# Side-chain requirements of a minibinder against a Treponema TerB protein

The target was a TerB family tellurite resistance protein from Treponema, possibly a single domain of it. Its site was largely helical, combining an acidic region, with adjoining loops, and a C-terminal stretch of mixed nonpolar and polar residues.

Target sequence: MFLNLLNDEEKSIFLKLAISIIQADGKLEDSEKSFIAEYSREMGIECYTLDEKVDPMPLAEKIGKNSNDSVKRIFLVELLACANADGDFAEYEKSLIHSFVKIFGLSESSLQDSLELLKEYTKISTKLMKFIQEGK

Starting sequence of the 89-residue minibinder: NNSPFSLEVFARHMRRVLRKLFKRMLRFRREKGAGPEDDLEHFSDTDEDDREYALSIFGLIDEVMAKGVEPSKAFDMVVDDIFDKVRNQ

Backbone model:
């Protein structure tokens, strides 16, 4: 979606925040490693650290202090897509997302608006995929 | 120039959606002792079009898993095949 609007530092931080959401329930599975690889390929960056847990809070604070409001909203939408593409949150994912929203200085209404927009985007994307696959 | 509507963007988003729903389905089956026949009831709160599409894909993944393929690999095999066929047609 909007990850290529980020600068290189912001892309690196985004990937680490996304990994923190994915890893919050434990060790990375093969499907989660593939998912991380998809993000890295889309952004054109190499990011793979298997050996250390990264504290996401200082990184989120860098975004909150240094990035503009549009970048913060890109982070919100893309991290929500990572955590809750189907509208269902795991409790640990919910806790991390709310912490990031607070650090970014974004409102609860911004969070709800992002969730609704993501649901609409998913509906449109499904219809387009069905249309493209028509006649299978 | 700034269009988000490339096939790659849609493929990545749909793969992400399908993966989350697939993991939710596997968790539901494991925790409830449920089978594929129970999936429709479990996803009744998901958008009808999204649910219908996801369940059709899960049927294909189930066939691959029935051959002894690990769930995450079976997902990748089926979803990669779908997008390869779309791209190469």
């Amino acid at each position: 979606m909007f990850l290529n609007l980020l600068n290189d530092e912001e892309k690196s931080i985004f990937l680490k925040l996304a990994i923190s959401i994915i890893q919050a329930d434990g060790k990375l599975e093969d499907s989660e490693k593939s998912f991380i690889a998809e993000y890295s390929r889309e952004m054109g960056i190499e990011c793979y650290t298997l050996d250390e847990k990264v504290d996401p809070m200082p990184l989120a604070e860098k975004i909150g202090k240094n990035s503009n409001d549009s970048v913060k909203r890109i982070f919100l939408v893309e991290l929500l897509a990572c955590a809750n593409a189907d509208g269902d949150f795991a409790e640990y994912e919910k806790s991390l997302i709310h912490s990031f929203v607070k650090i970014f200085g974004l409102s609860e209404s911004s969070l709800q608006d992002s969730l609704e927009l993501l649901k609409e985007y998913t509906k449109i994307s499904t219809k387009l995929m069905k249309f493209i696959q028509e006649g299978k | 120039n700034n269009s988000p509507f490339s096939l790659e963007v849609f493929a990545r988003h749909m793969r992400r959606v399908l993966r989350k729903l697939f993991k939710r389905m596997l968790r539901f089956r494991r925790e409830k002792g449920a089978g594929p026949e129970d999936d429709l009831e479990h996803f009744s709160d998901t958008d009808e079009d999204d649910r219908e599409y996801a369940l059709s894909i899960f049927g294909l993944i189930d066939e691959v898993m029935a051959k002894g393929v690990e769930p995450s690999k079976a997902f990748d095999m089926v979803v990669d095949d779908i997008f390869d066929k779309v791209r190469n047609q």

All structures and outcomes were computed rather than measured, so experiments might show different effects. Each step introduced one or two mutations into the template, meaning the best design up to that point, and only an improvement replaced it.

## The acidic rim and the first helix

The first step made S72D in binder helix 4, where serine only grazed target S31. The prediction was essentially no change from the template. The aspartate lay near the like charge of target E29, and binder K23 lost its salt bridge to target E32, apparently at little cost.

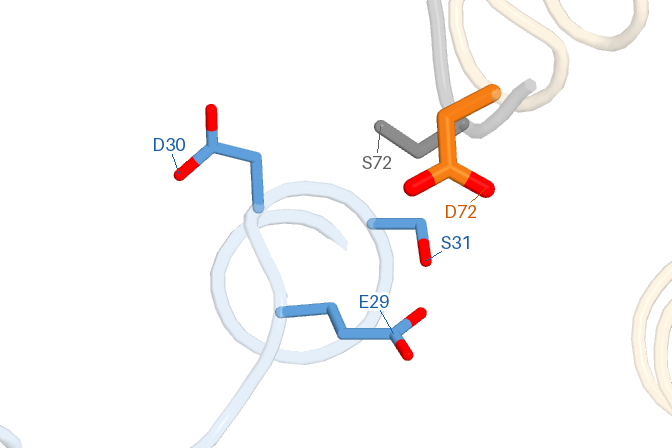
S72D beside target E29, D30 and S31, with the old side chain gray, the new one orange and target residues blue. The close-ups each come from a single predicted structure, whose polar contacts are dashed; the text goes by what most predictions agree on, which may be fewer bonds.

In helix 1, H13L replaced a histidine that rested against target Y121 and hydrogen-bonded to T122. Predicted binding deteriorated relative to the template. The variant could not be placed reliably, so its contacts were unknown, but leucine may have been a poor substitute for a flat ring.

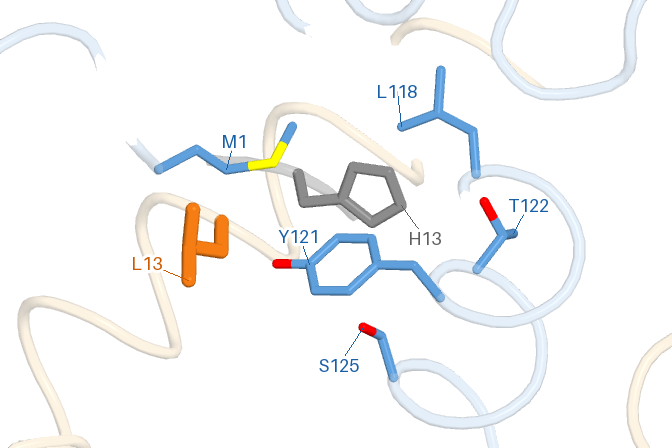
H13L among target M1, L118, Y121, T122 and S125.

M14H and Y53G came together. Binder M14 lay against target S125, T126 and M129, while Y53, in helix 3, covered target T126, M129, K130 and Q133 and hydrogen-bonded to the last. Given both mutations, the model expected diminished binding. No dependable pose emerged. Lost packing along the target's C-terminal helix was a plausible cause, although neither mutation was isolated.

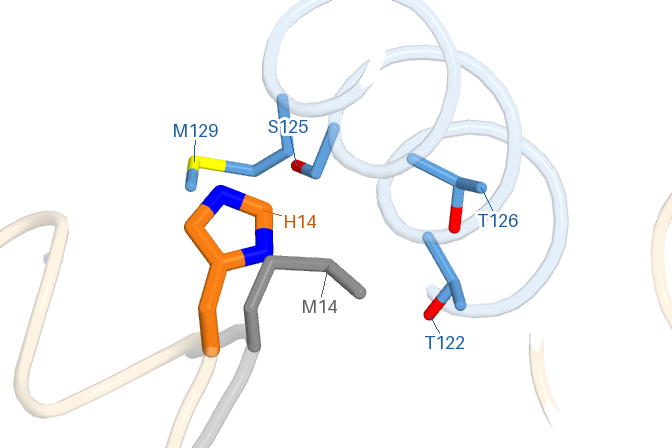
M14H, laid onto the earlier design's pose, with target T122, S125, T126 and M129.

R24H altered a helix 1 arginine that only brushed target D86 and D88. The computed result was a regression from the template, with no well-defined complex. Such slight contact explained little, though a mostly neutral histidine would have given up longer-range attraction to this acidic loop.

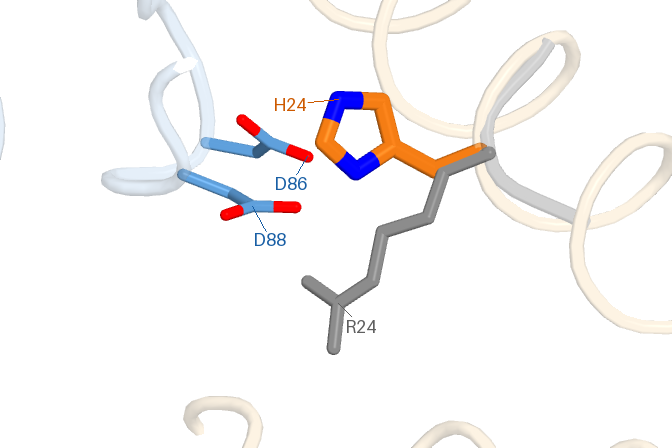
R24H near target D86 and D88.

The next step paired M14S with R16S. Binder M14 met target S125, T126 and M129, and R16 lay along target F35, A81 and A85 with a hydrogen bond to Y39. Modelled binding fell below that of the template, and the binder's placement became uncertain. Serine was probably too short to reach one or both surfaces.

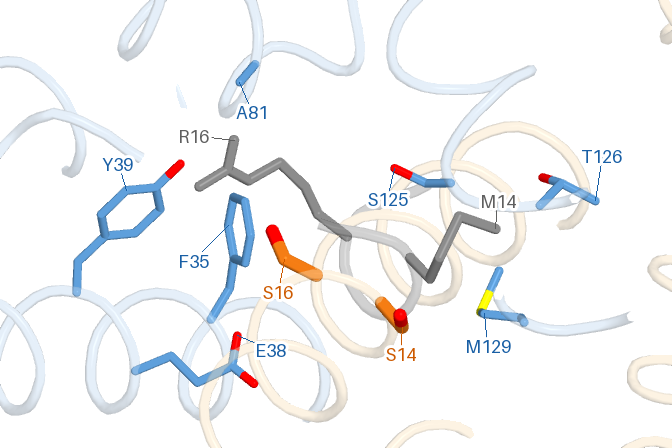
R16S and M14S with target F35, Y39, A81, S125, T126 and M129.

L21I, in helix 1, was combined with F83V, in helix 4; the original residues touched target D86 and M129, respectively. For this pair, the model anticipated weaker binding and offered no trustworthy pose. Altered branching at position 21, the lost ring at 83, or both could have been responsible.

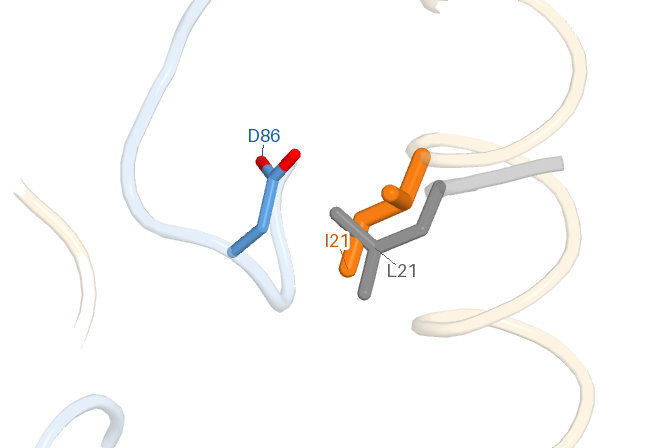
L21I next to target D86.

R12K and R16V changed neighboring arginines on helix 1. Binder R12 formed salt bridges with target E42 and E78, while R16 contacted target F35, Y39, A81 and A85. The prediction was a regression from the template, without a reliable structure. Lysine kept the charge but lacked arginine's broad hydrogen-bonding group, and valine was short and poorly suited to a helix, so either might have contributed.

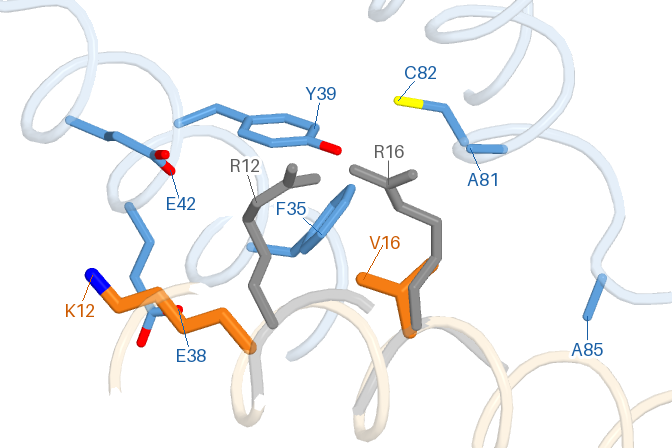
R16V and R12K with target F35, E38, Y39, E42, A81, C82 and A85.

## The flanks and center of the first helix

F10I replaced a binder phenylalanine that sat against target S125, L128 and M129. Predicted binding improved over the template, and the mutation was carried forward. Isoleucine retained S125 and M129 but no longer reached L128, while binder R12 gained packing against target E38. The smaller side chain may have let the helix settle more comfortably.

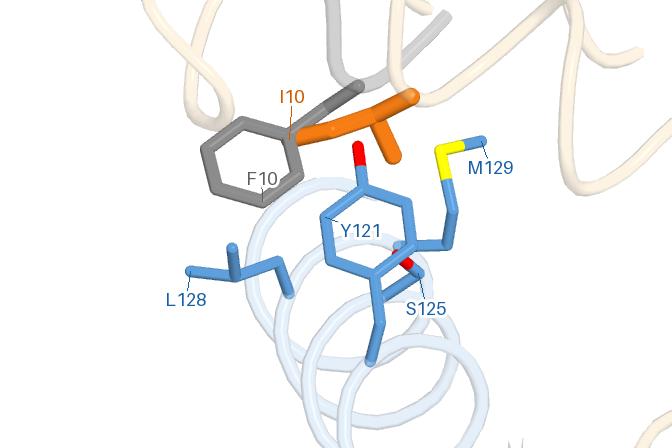
F10I against target Y121, S125, L128 and M129.

A11L and R19W followed. Binder A11 had no persistent target contact, and R19 only skimmed target S31. Given these mutations, the model expected improved binding, and both entered the template. L11 reached target M129, while W19 spread over target E29, S31 and E32 and hydrogen-bonded to E32. Elsewhere, binder D49 formed a salt bridge with target K130, and binder S72 and D76 hydrogen-bonded to target S31. Both larger residues appeared to cover unused surface, but their contributions could not be separated.

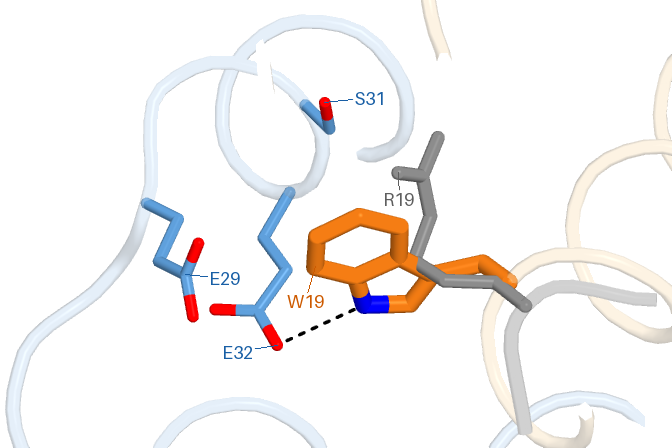
R19W beside target E29, S31 and E32.

H13Y was then combined with R16I. Binder H13 still engaged target Y121 and T122, whereas R16 now touched target F35 and A85 and hydrogen-bonded to the C82 backbone. The computation indicated no appreciable change from the template, which was retained. Y13 preserved histidine's contacts, including the hydrogen bond, and added target M1, A81 and L118; I16 met target F35, Y39 and C82. Arginine at 16 was thus dispensable in this setting, although gains from tyrosine might have masked a cost.

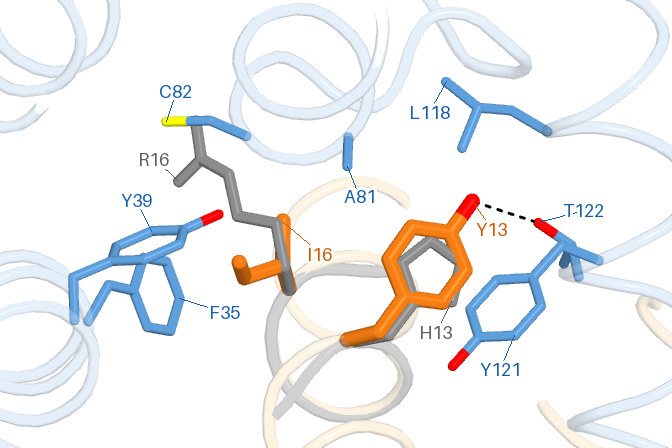
H13Y and R16I among target F35, Y39, A81, C82, L118, Y121 and T122.

## The binder's C-terminal end and the acidic patch

Q89K changed the binder's last residue, which leaned on target I132. Predicted binding held steady against the template. Lysine contacted target K136 instead, suggesting an exchange of one peripheral contact for another, and it was not kept.

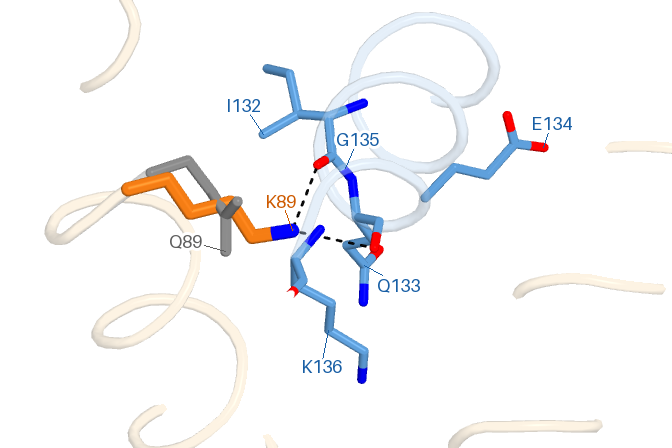
Q89K near target I132, Q133, E134, G135 and K136.

R12Y replaced the binder arginine that, in this template, packed against target F35 and Y39, hydrogen-bonded to Y39, and formed salt bridges with E42 and E78. Here the model expected greatly diminished binding. Tyrosine touched target M1, E38 and Y39 but made none of those polar interactions, and hydrogen bonds from binder P4 to target Y121 and binder D76 to target S31 also disappeared. Neutral packing probably could not replace a positive charge beside the glutamates.

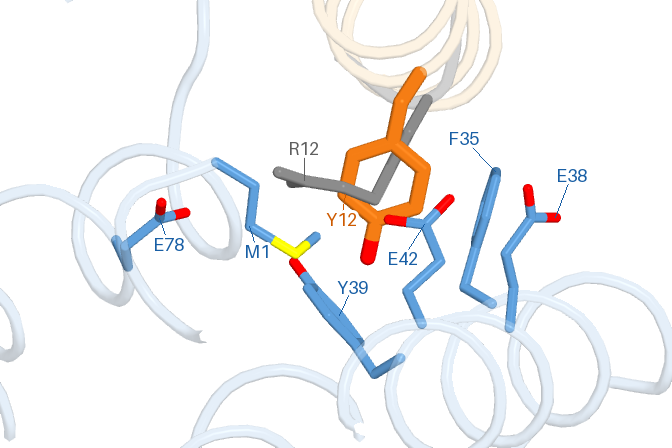
R12Y with target M1, F35, E38, Y39, E42 and E78.

F83Y added a hydroxyl to the helix 4 ring that rested on target M129. The prediction was no real change from the template, so phenylalanine stayed. Tyrosine made the same contact, implying that the ring did the work.

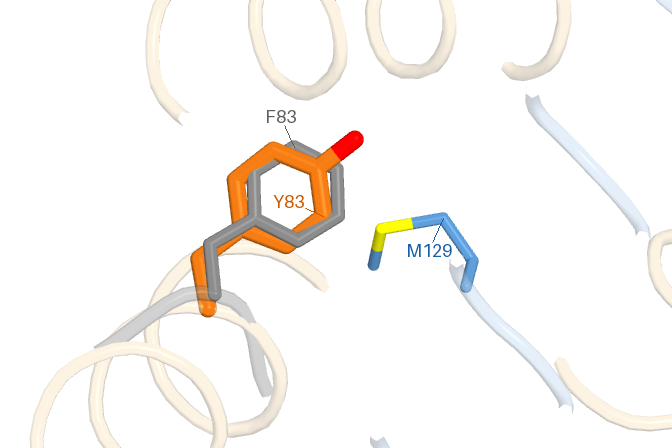
F83Y against target M129.

## Along the target's C-terminal helix

D50L, in binder helix 3, replaced an aspartate hydrogen-bonded to target T126. Modelled binding improved over the template, and the mutation was adopted. Leucine packed against T126, and neighboring binder D49 gained contact with target K127. Threonine offers a methyl group as well as a hydroxyl, and covering it with leucine may have avoided the cost of partly burying a charge.

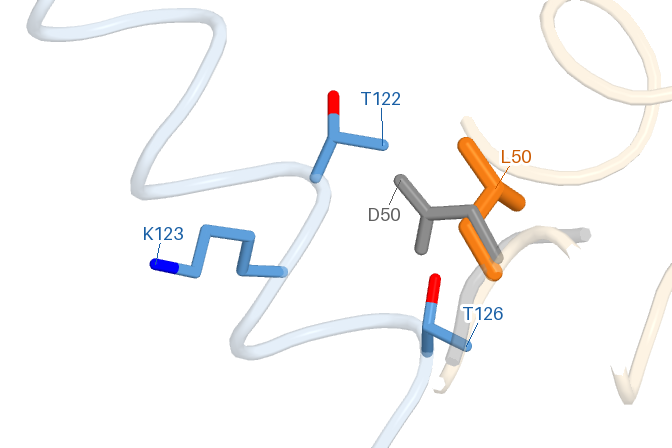
D50L with target T122, K123 and T126.

V17A shortened a helix 1 residue lying against target A85 and T122. Given this mutation, the model expected essentially unaltered binding, and valine was retained. Alanine kept only A85, but binder H13 gained packing against target A85, L118 and T122, perhaps compensating for the lost bulk.

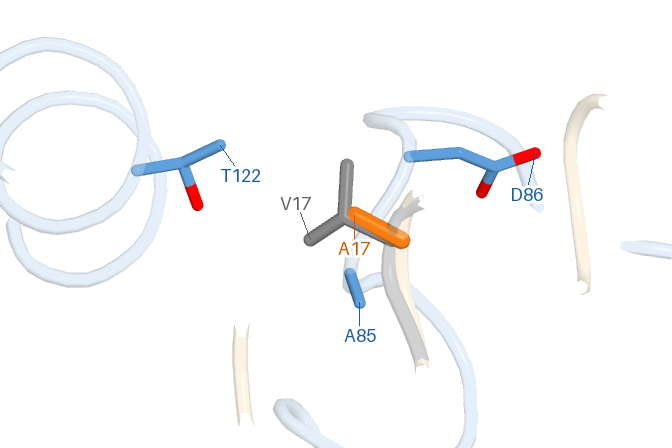
V17A near target A85, D86 and T122.

H13F was paired with K23L. Binder H13 touched target Y121 and hydrogen-bonded to T122, while K23 formed a salt bridge with target E29. The predicted result was no clear change from the template, and neither mutation was kept. F13 packed against target A81, Y121, T122 and S125, whereas L23 made no lasting contact. Neither polar interaction appeared essential, though broader ring packing may have offset their loss.

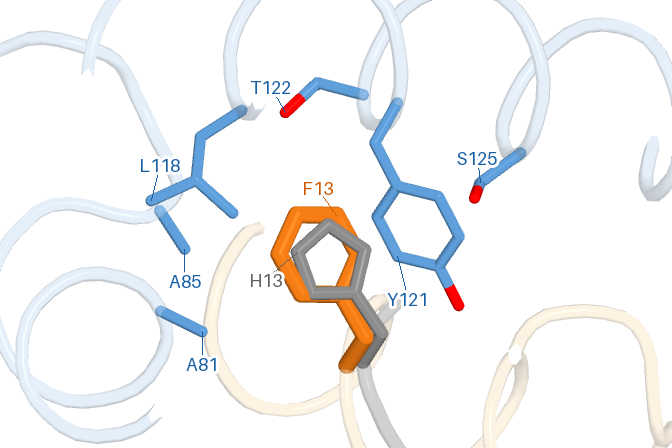
H13F among target A81, A85, L118, Y121, T122 and S125.

## The interface as a whole

The best design carried F10I, A11L, R19W and D50L. Its predicted binding was far better than that of the start, and its interface was modelled with confidence.

Final sequence: NNSPFSLEVILRHMRRVLWKLFKRMLRFRREKGAGPEDDLEHFSDTDEDLREYALSIFGLIDEVMAKGVEPSKAFDMVVDDIFDKVRNQ

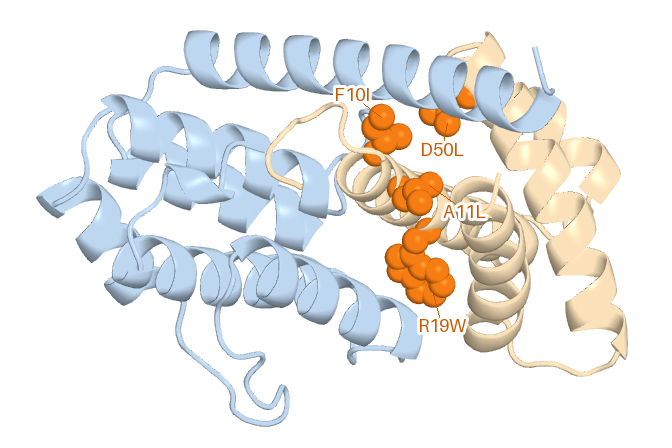
The final complex, with the target pale blue, the binder pale orange and side chains differing from the start as orange spheres.

The predictions favored a binder whose first helix presented positive charge to the target's acidic region and nonpolar side chains to its C-terminal helix. Arginine at binder position 12, near target Y39 and E42, was the clearest preference. Arginine was also preferred to histidine at 24, near target D86. Position 13 appeared to need a ring, with histidine serving and tyrosine or phenylalanine tolerated in paired mutations.

Around target S125, T126 and M129, the predictions favored isoleucine at binder position 10 and leucine at 50. Leucine at 11 and tryptophan at 19, the latter over target E29 and E32, were favored jointly. Binder M14, Y53 and an aromatic residue at 83 seemed worth preserving, although the evidence against changing them came only from pairs. Positions 17, 23, 72 and 89 accepted the substitutions tried.

The changes to avoid, by these predictions, were tyrosine at 12 above all, leucine at 13, histidine at 24, and combinations that trimmed the large side chains at 14, 16, 53 or 83 to much smaller ones.